# Fitting a nanobody to UPF0250 protein PA3998

An acidic protein surface poses a chemical problem: its carboxylates are well solvated, so a binder that covers them must replace the lost water with polar partners while also fitting the nonpolar groups nearby. This site on UPF0250 protein PA3998 mixes both kinds of chemistry across helices, loops and a strand.

Target sequence: MTDTPDVQPPKIEFPCERYPIKVIGDAGEGFSDLVVEIIQRHAPDLDVETLVVRDSSKGRFLSVQVLITATDVDQLQAIHNDLRATGRVHMVL

Starting nanobody: QVQLAESGGGLVQAGGSLRLSCAASGRTESIFTMGWFRQAPGKERDFVAGISLRTGITYYADSVKGRFTITRDNYKNTLYLQMDSLKPEDTAVYYCKGNVRTEDPRRYESVWGQGTLVTVSS

Predicted complex (target, then binder):
């Protein structure tokens, strides 16, 4: 069943500081740069010094975690949509 | 090492224009995004405008859309902020920020300029 674009109230209160977003995608040149570029369009106060990059599963994937100030569910949805649109992202947590 | 230096601030009447510059020096090839932030007295630092250096994609705070334009001159390693239709609420210290790759390919740093004051009088 496909969820509608109507957003349910989240469990968390906004703004939510240091909200983690974990992005898993194909290992390759510039993946972490791409993740930062996409997320900062929606969370421009993103602190790149909090970025955590790790190899995932046999080194075929990279995991990139960033902390943002999450302002609302529409922002989080836009981040997820833009990340998936790259074609390089397998999972967003 | 990357250094950023802002210039172009000053006093201007409401409705006027200013252009801010942010000159980047040092290992400028390691900068991959840049932007402008501002801090009004007694307030937290707020985002104004940003640009991805790889794609050229720009983005703006709602409060400045249509009035401010961010551009970059790659030859001079200089970021600009054209501010038109200025309002007293735009009065703030304006800071240039760069997100920078480090020698460790898994780590990034932020670099900030010293700031330039913009005062908009009514």

All structures were predicted, and changes in binding were judged by a model's score for the interface, with nothing measured in the lab. Numbering runs sequentially along each chain and follows no antibody scheme.

In the starting model, the nanobody's CDR1 and CDR2 loops met the target helix carrying Val36, Glu37 and Gln40, while CDR3 reached from target Asp33 to Asp55. Each round applied changes to the running best, initially this design.

## Round 1: Phe32 to Tyr

Changing Phe32 to Tyr in CDR1 gave a large predicted loss. Phenylalanine had rested against target Val36 and Glu37, whereas the variant could not be placed reliably. The added hydroxyl may have lacked room or a partner.

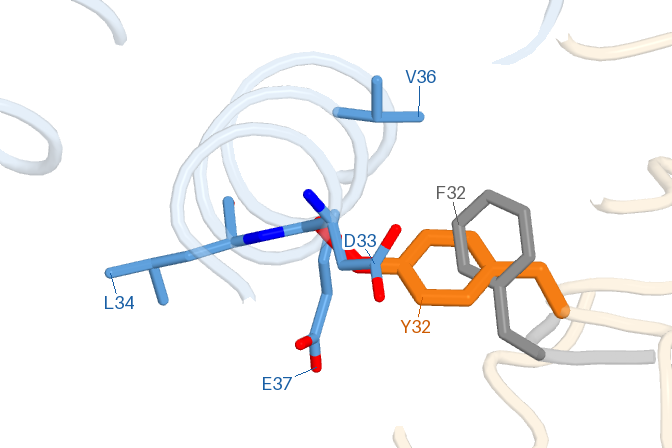
Phe32 to Tyr near target Asp33, Val36 and Glu37, with the old side chain gray, the new one orange and target residues blue. Dashes in these pictures mark polar contacts in a single prediction; the text follows the consensus of the predictions, so the two can differ.

## Round 2: Tyr108 to Phe and Ser110 to Tyr

With Tyr108 to Phe and Ser110 to Tyr in CDR3, predicted affinity was much lower. Tyr108 had hydrogen-bonded to target Ser32 and Asp33, and the Ser110 backbone to target Glu49. The nanobody now adopted another pose, with the new rings near target Gln77 and His80. Losing the Tyr108 hydroxyl was a plausible cause, but so was the added bulk at 110.

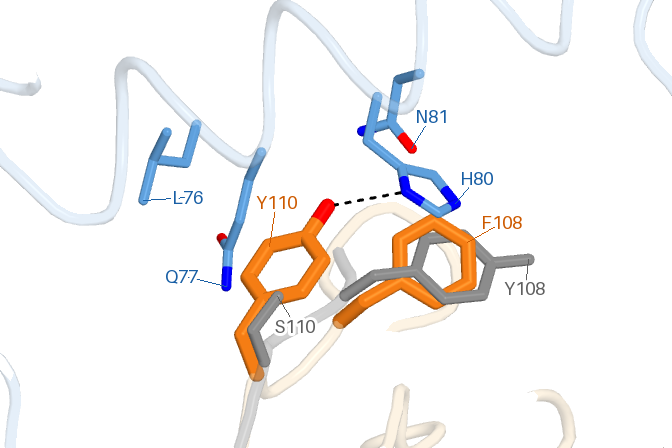
Tyr108 to Phe and Ser110 to Tyr near target Leu76, Gln77, His80 and Asn81, with the old binder overlaid on the new pose.

## Round 3: Thr55 to Pro

Thr55 to Pro in CDR2 made binding far less likely, by the model. Threonine had only grazed target Glu37, yet no dependable pose emerged. Proline restricts the backbone and lacks an amide hydrogen, so it may have distorted the loop.

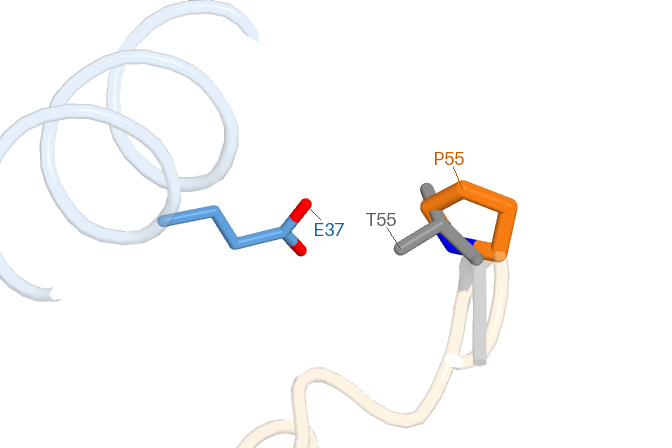
Thr55 to Pro beside target Glu37, with the variant overlaid on the earlier pose.

## Round 4: Glu109 to Arg

Glu109 to Arg in CDR3 was superior by the score. Both side chains made only marginal contact with target Val48 and Glu49, although binder Phe32 gained contact with target Asp33. Replacing a negative charge with a positive one probably suited the acidic surroundings, even without a salt bridge. This variant became the running best.

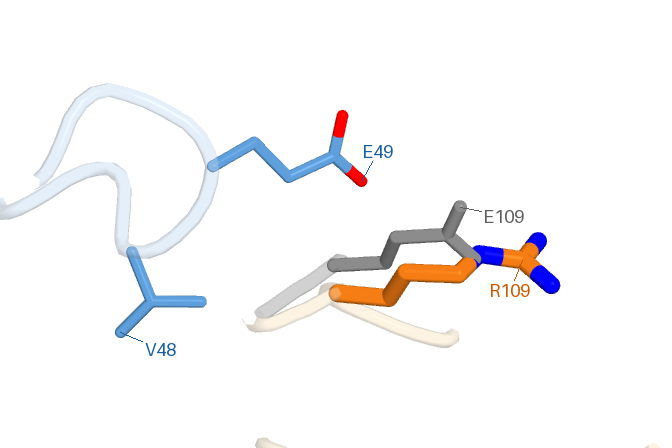
Glu109 to Arg beside target Val48 and Glu49.

## Round 5: Phe32 to Trp

The Phe32 to Trp variant was predicted to bind much worse. Phenylalanine had touched target Asp33 and Val36; tryptophan met Val36 and Glu37, and neighbouring binder Thr33 lost its hydrogen bond to target Gln40. Together with the tyrosine result, this suggested little tolerance for anything larger than phenylalanine.

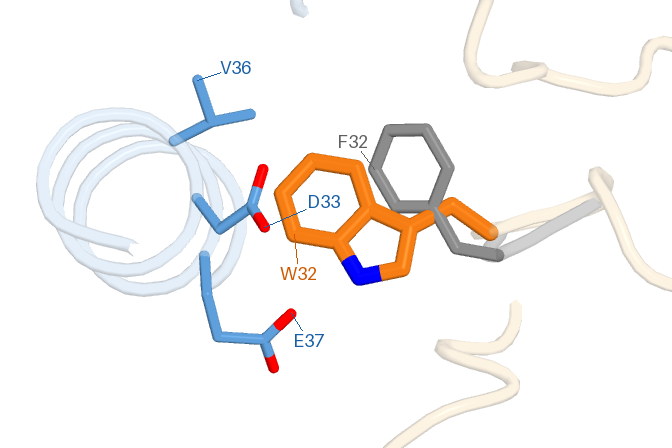
Phe32 to Trp near target Asp33, Val36 and Glu37, with the old binder overlaid on the new pose.

## Round 6: Ser52 to His and Thr55 to Ser

Pairing Ser52 to His with Thr55 to Ser in CDR2 brought a large predicted loss. Ser52 had hydrogen-bonded to target Glu37, which Thr55 merely brushed, and the variant's placement was uncertain. An imidazole may not have fitted where a small hydroxyl had, though this round did not separate the changes.

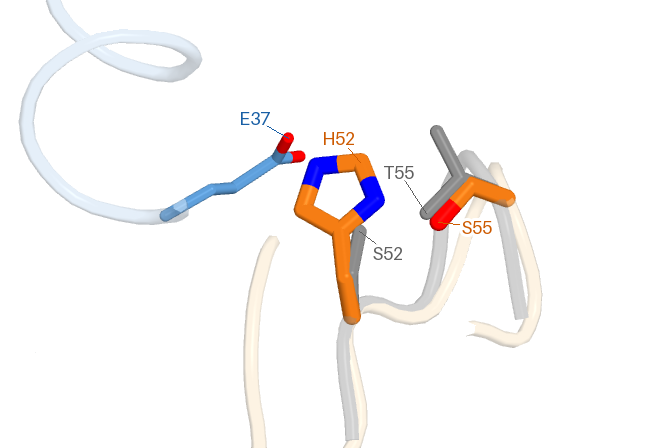
Ser52 to His and Thr55 to Ser near target Glu37, with the variant overlaid on the earlier pose.

## Round 7: Phe32 to Val and Thr55 to Ser

After Phe32 to Val and Thr55 to Ser, predicted affinity was higher. Valine kept the contacts with target Asp33 and Val36 and added Glu37, while position 55 stayed peripheral. Binder Thr33 and the Ser110 backbone lost their hydrogen bonds to target Gln40 and Glu49, respectively, and binder Arg54 lost its salt bridge to target Glu37.

Binder Tyr108, however, gained contact with target Val36. A compact valine may have allowed a snugger fit, but neither change could be credited alone. Both joined Arg109 in the running best.

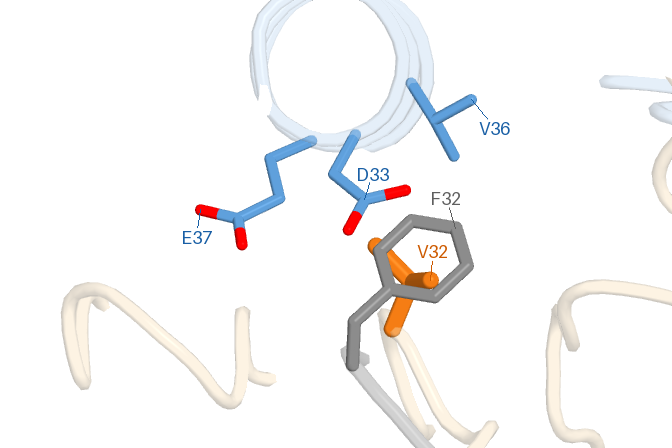
Phe32 to Val beside target Asp33, Val36 and Glu37.

## Round 8: Ser52 to Gly and Arg54 to Ser

Ser52 to Gly with Arg54 to Ser in CDR2 left predicted affinity about level. Ser52 had leaned on target Glu37, while Arg54 had skirted target Glu29, Gly30 and Glu37. In the variant, binder positions 32 and 52 gave up close contact with Glu37, but the backbone of binder residues 53 to 55 hydrogen-bonded to it. The trade appeared even, and the changes were not kept.

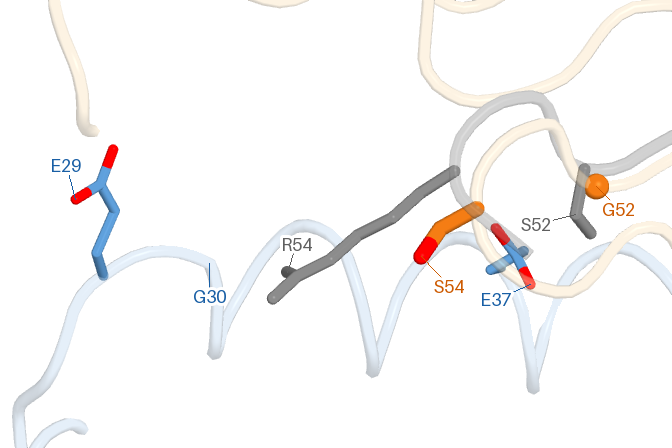
Ser52 to Gly and Arg54 to Ser near target Glu29, Gly30 and Glu37.

## Round 9: Met34 to Glu

Met34 to Glu in CDR1 was far inferior by the score. Methionine had made no consistent target contact; with glutamate, the pose shifted and the new residue lay loosely by target Leu93. This position usually points into a nanobody's core, so a buried charge may have disturbed the support for the loops.

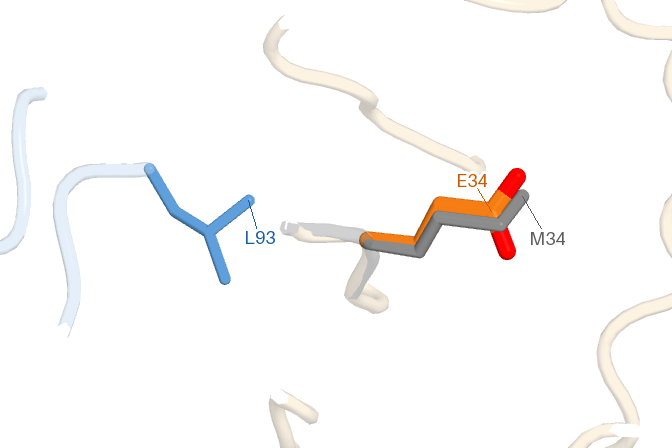
Met34 to Glu near target Leu93, with the old binder overlaid on the new pose.

## Round 10: Arg54 to Ser

On its own, Arg54 to Ser sharply lowered predicted affinity. Arginine's light contacts gave way to a different pose in which serine had no lasting partner. Those contacts did not explain so large an effect. Because round 8 tolerated the same change, Gly52 may have compensated there by letting the backbone reach target Glu37.

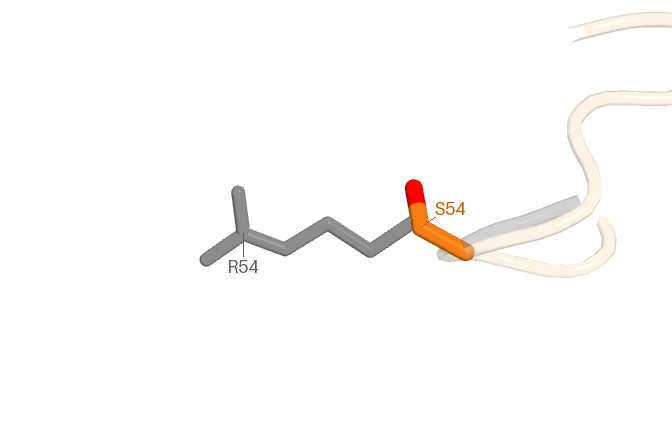
Arg54 to Ser, with the old binder overlaid on the new pose and no target residue close enough to draw.

## Round 11: Leu53 to Asp and Asn99 to Lys

Leu53 to Asp in CDR2 and Asn99 to Lys in CDR3 made the design much less likely to bind, by the model. Asn99 had hydrogen-bonded to target Gln40 and touched Val48, while Leu53 had bordered target Glu37. In the new pose, lysine lay against target His80, Val92 and Leu93, and aspartate had no stable contact. Charge repulsion at 53 or a lost hydrogen bond at 99 could have contributed.

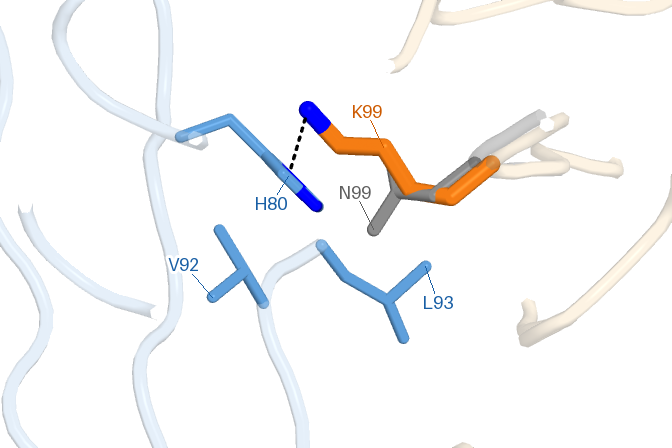
Asn99 to Lys near target His80, Val92 and Leu93, with the old binder overlaid on the new pose.

## Round 12: Val32 to Pro and Tyr108 to Asp

Combining Val32 to Pro and Tyr108 to Asp produced a large predicted loss. Both original residues had contacted target Asp33 and Val36, and tyrosine also covered target Val48 and Leu51. The model found no convincing arrangement for the variant. Aspartate would bring negative charge to an acidic, partly nonpolar patch, and proline may also have strained CDR1.

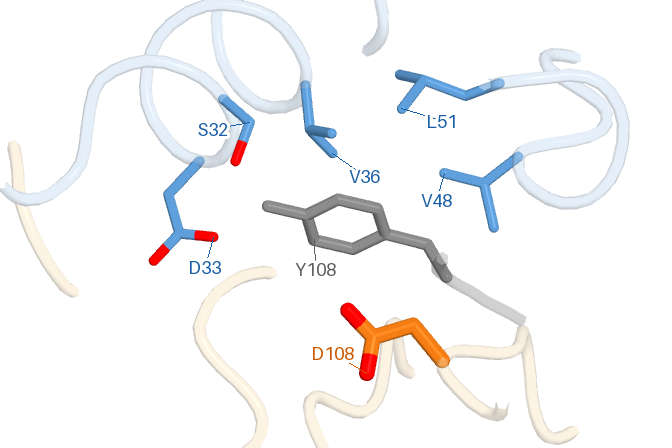
Tyr108 to Asp near target Ser32, Asp33, Val36, Val48 and Leu51, with the variant overlaid on the earlier pose.

## Round 13: Val32 to Leu and Ser52 to His

With Val32 to Leu and Ser52 to His, the nanobody was predicted to bind far worse. Leucine kept target Asp33 and Val36, and histidine met target Glu37 as serine had, but binder positions 32 and 33 both lost that glutamate. Restored hydrogen bonds from binder Thr33 and Ser110 did not compensate. Extra bulk at either changed position may have spoiled the fit.

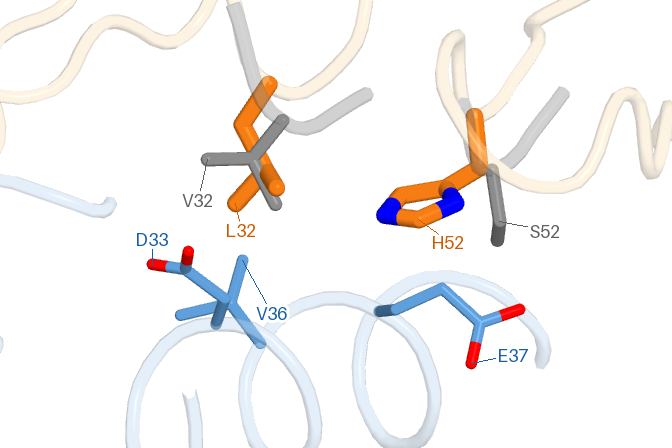
Val32 to Leu and Ser52 to His beside target Asp33, Val36 and Glu37.

## Round 14: Ser55 to Tyr and Asn99 to Met

Ser55 to Tyr plus Asn99 to Met proved far inferior by the score. Tyrosine reached target Leu34 and Glu37, where serine had made little contact. Methionine touched target Val36 and Val48 but lacked asparagine's hydrogen bond to Gln40. Binder Thr33 regained its own bond to that glutamine, while binder Lys97 lost its bond to the target Leu46 backbone. The new packing may have come at the expense of better-matched polar contacts.

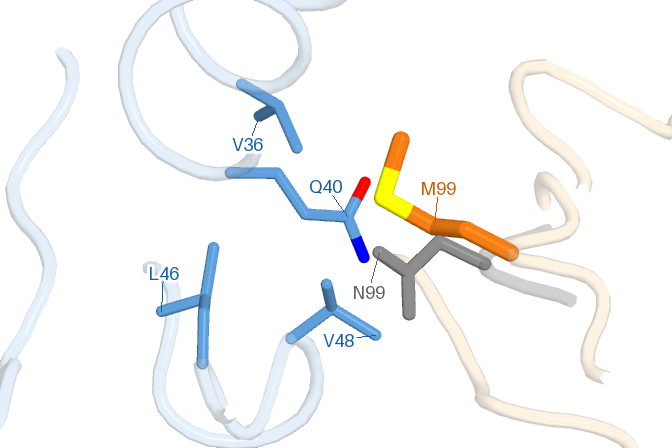
Asn99 to Met among target Val36, Gln40, Leu46 and Val48.

## Round 15: Ser52 to Gly

Ser52 to Gly alone was roughly equal by the score. Binder positions 32 and 52 loosened their contact with target Glu37, while the backbone of binder Leu53 and Ser55 hydrogen-bonded to it. This echoed round 8 and suggested that glycine offered another way to hold the carboxylate. The running best stayed as it was.

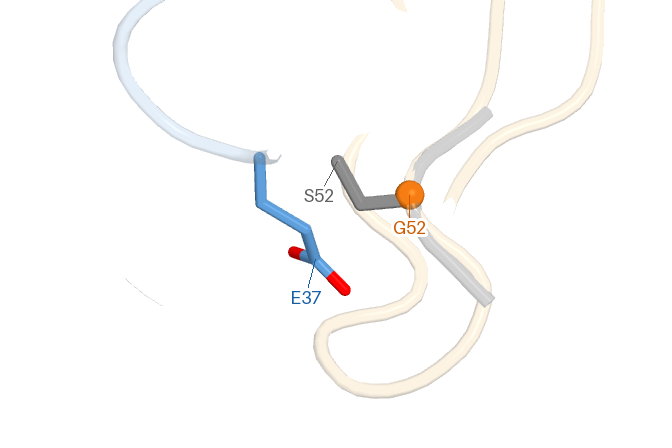
Ser52 to Gly beside target Glu37.

## Round 16: Arg106 to Lys and Tyr108 to Lys

Arg106 to Lys and Tyr108 to Lys in CDR3 left predicted affinity much lower. Arg106 had formed a salt bridge with target Asp55 and paired backbones with target Val53, while Tyr108 had bridged polar and nonpolar groups. The variant had no trustworthy pose. Positive charge alone apparently could not replace the guanidinium group, the phenol ring or both.

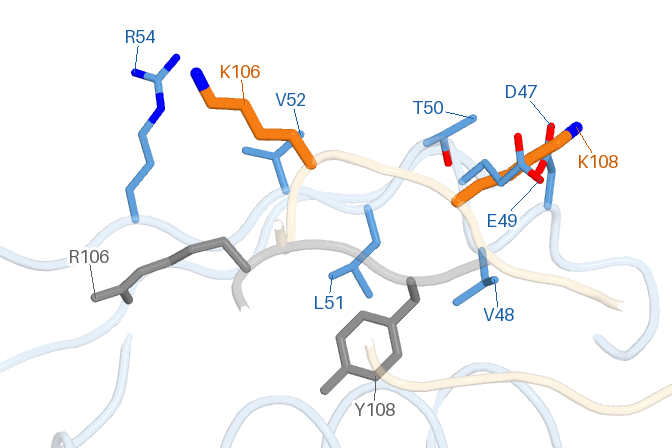
Arg106 to Lys and Tyr108 to Lys near target Val48, Glu49, Leu51 and Val52, with the variant overlaid on the earlier pose.

## What this target wants from a binder

The overall best design came from round 7 and carried Phe32 to Val, Thr55 to Ser and Glu109 to Arg. It was predicted to bind far better than the start, with a confidently modelled interface.

Final sequence: QVQLAESGGGLVQAGGSLRLSCAASGRTESIVTMGWFRQAPGKERDFVAGISLRSGITYYADSVKGRFTITRDNYKNTLYLQMDSLKPEDTAVYYCKGNVRTEDPRRYRSVWGQGTLVTVSS

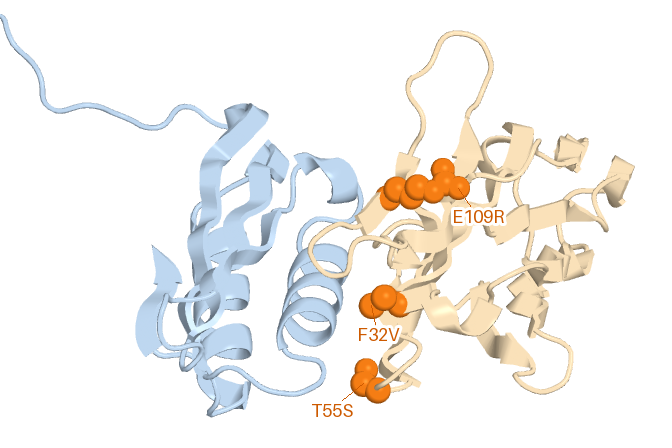
The final complex, with the target pale blue, the binder pale orange and side chains that differ from the start as orange spheres.

CDR3 carried much of the modelled interface. The predictions favored keeping Tyr108, which offered hydrogen bonds to target Ser32 and Asp33 and a ring for Val36, Val48 and Leu51. Binder Arg101 and Arg106 paired with target Asp33 and Asp55, binder Asn99 and Lys97 bonded to target Gln40 and the Leu46 backbone, and arginine was preferred to glutamate at 109. Elsewhere, binder Phe37 and Phe47 covered target Pro44, and binder Ile57 and Tyr59 met target Arg41. Apart from position 109, these roles rested on contacts or paired changes.

Against the target helix, the predictions favored a compact nonpolar residue at binder position 32, serine or glycine at 52, and arginine at 54 when 52 was serine. They argued against tyrosine or tryptophan at 32, glutamate at 34 and proline at 55. Less directly, they also argued against histidine at 52 and against replacing Asn99 or Tyr108.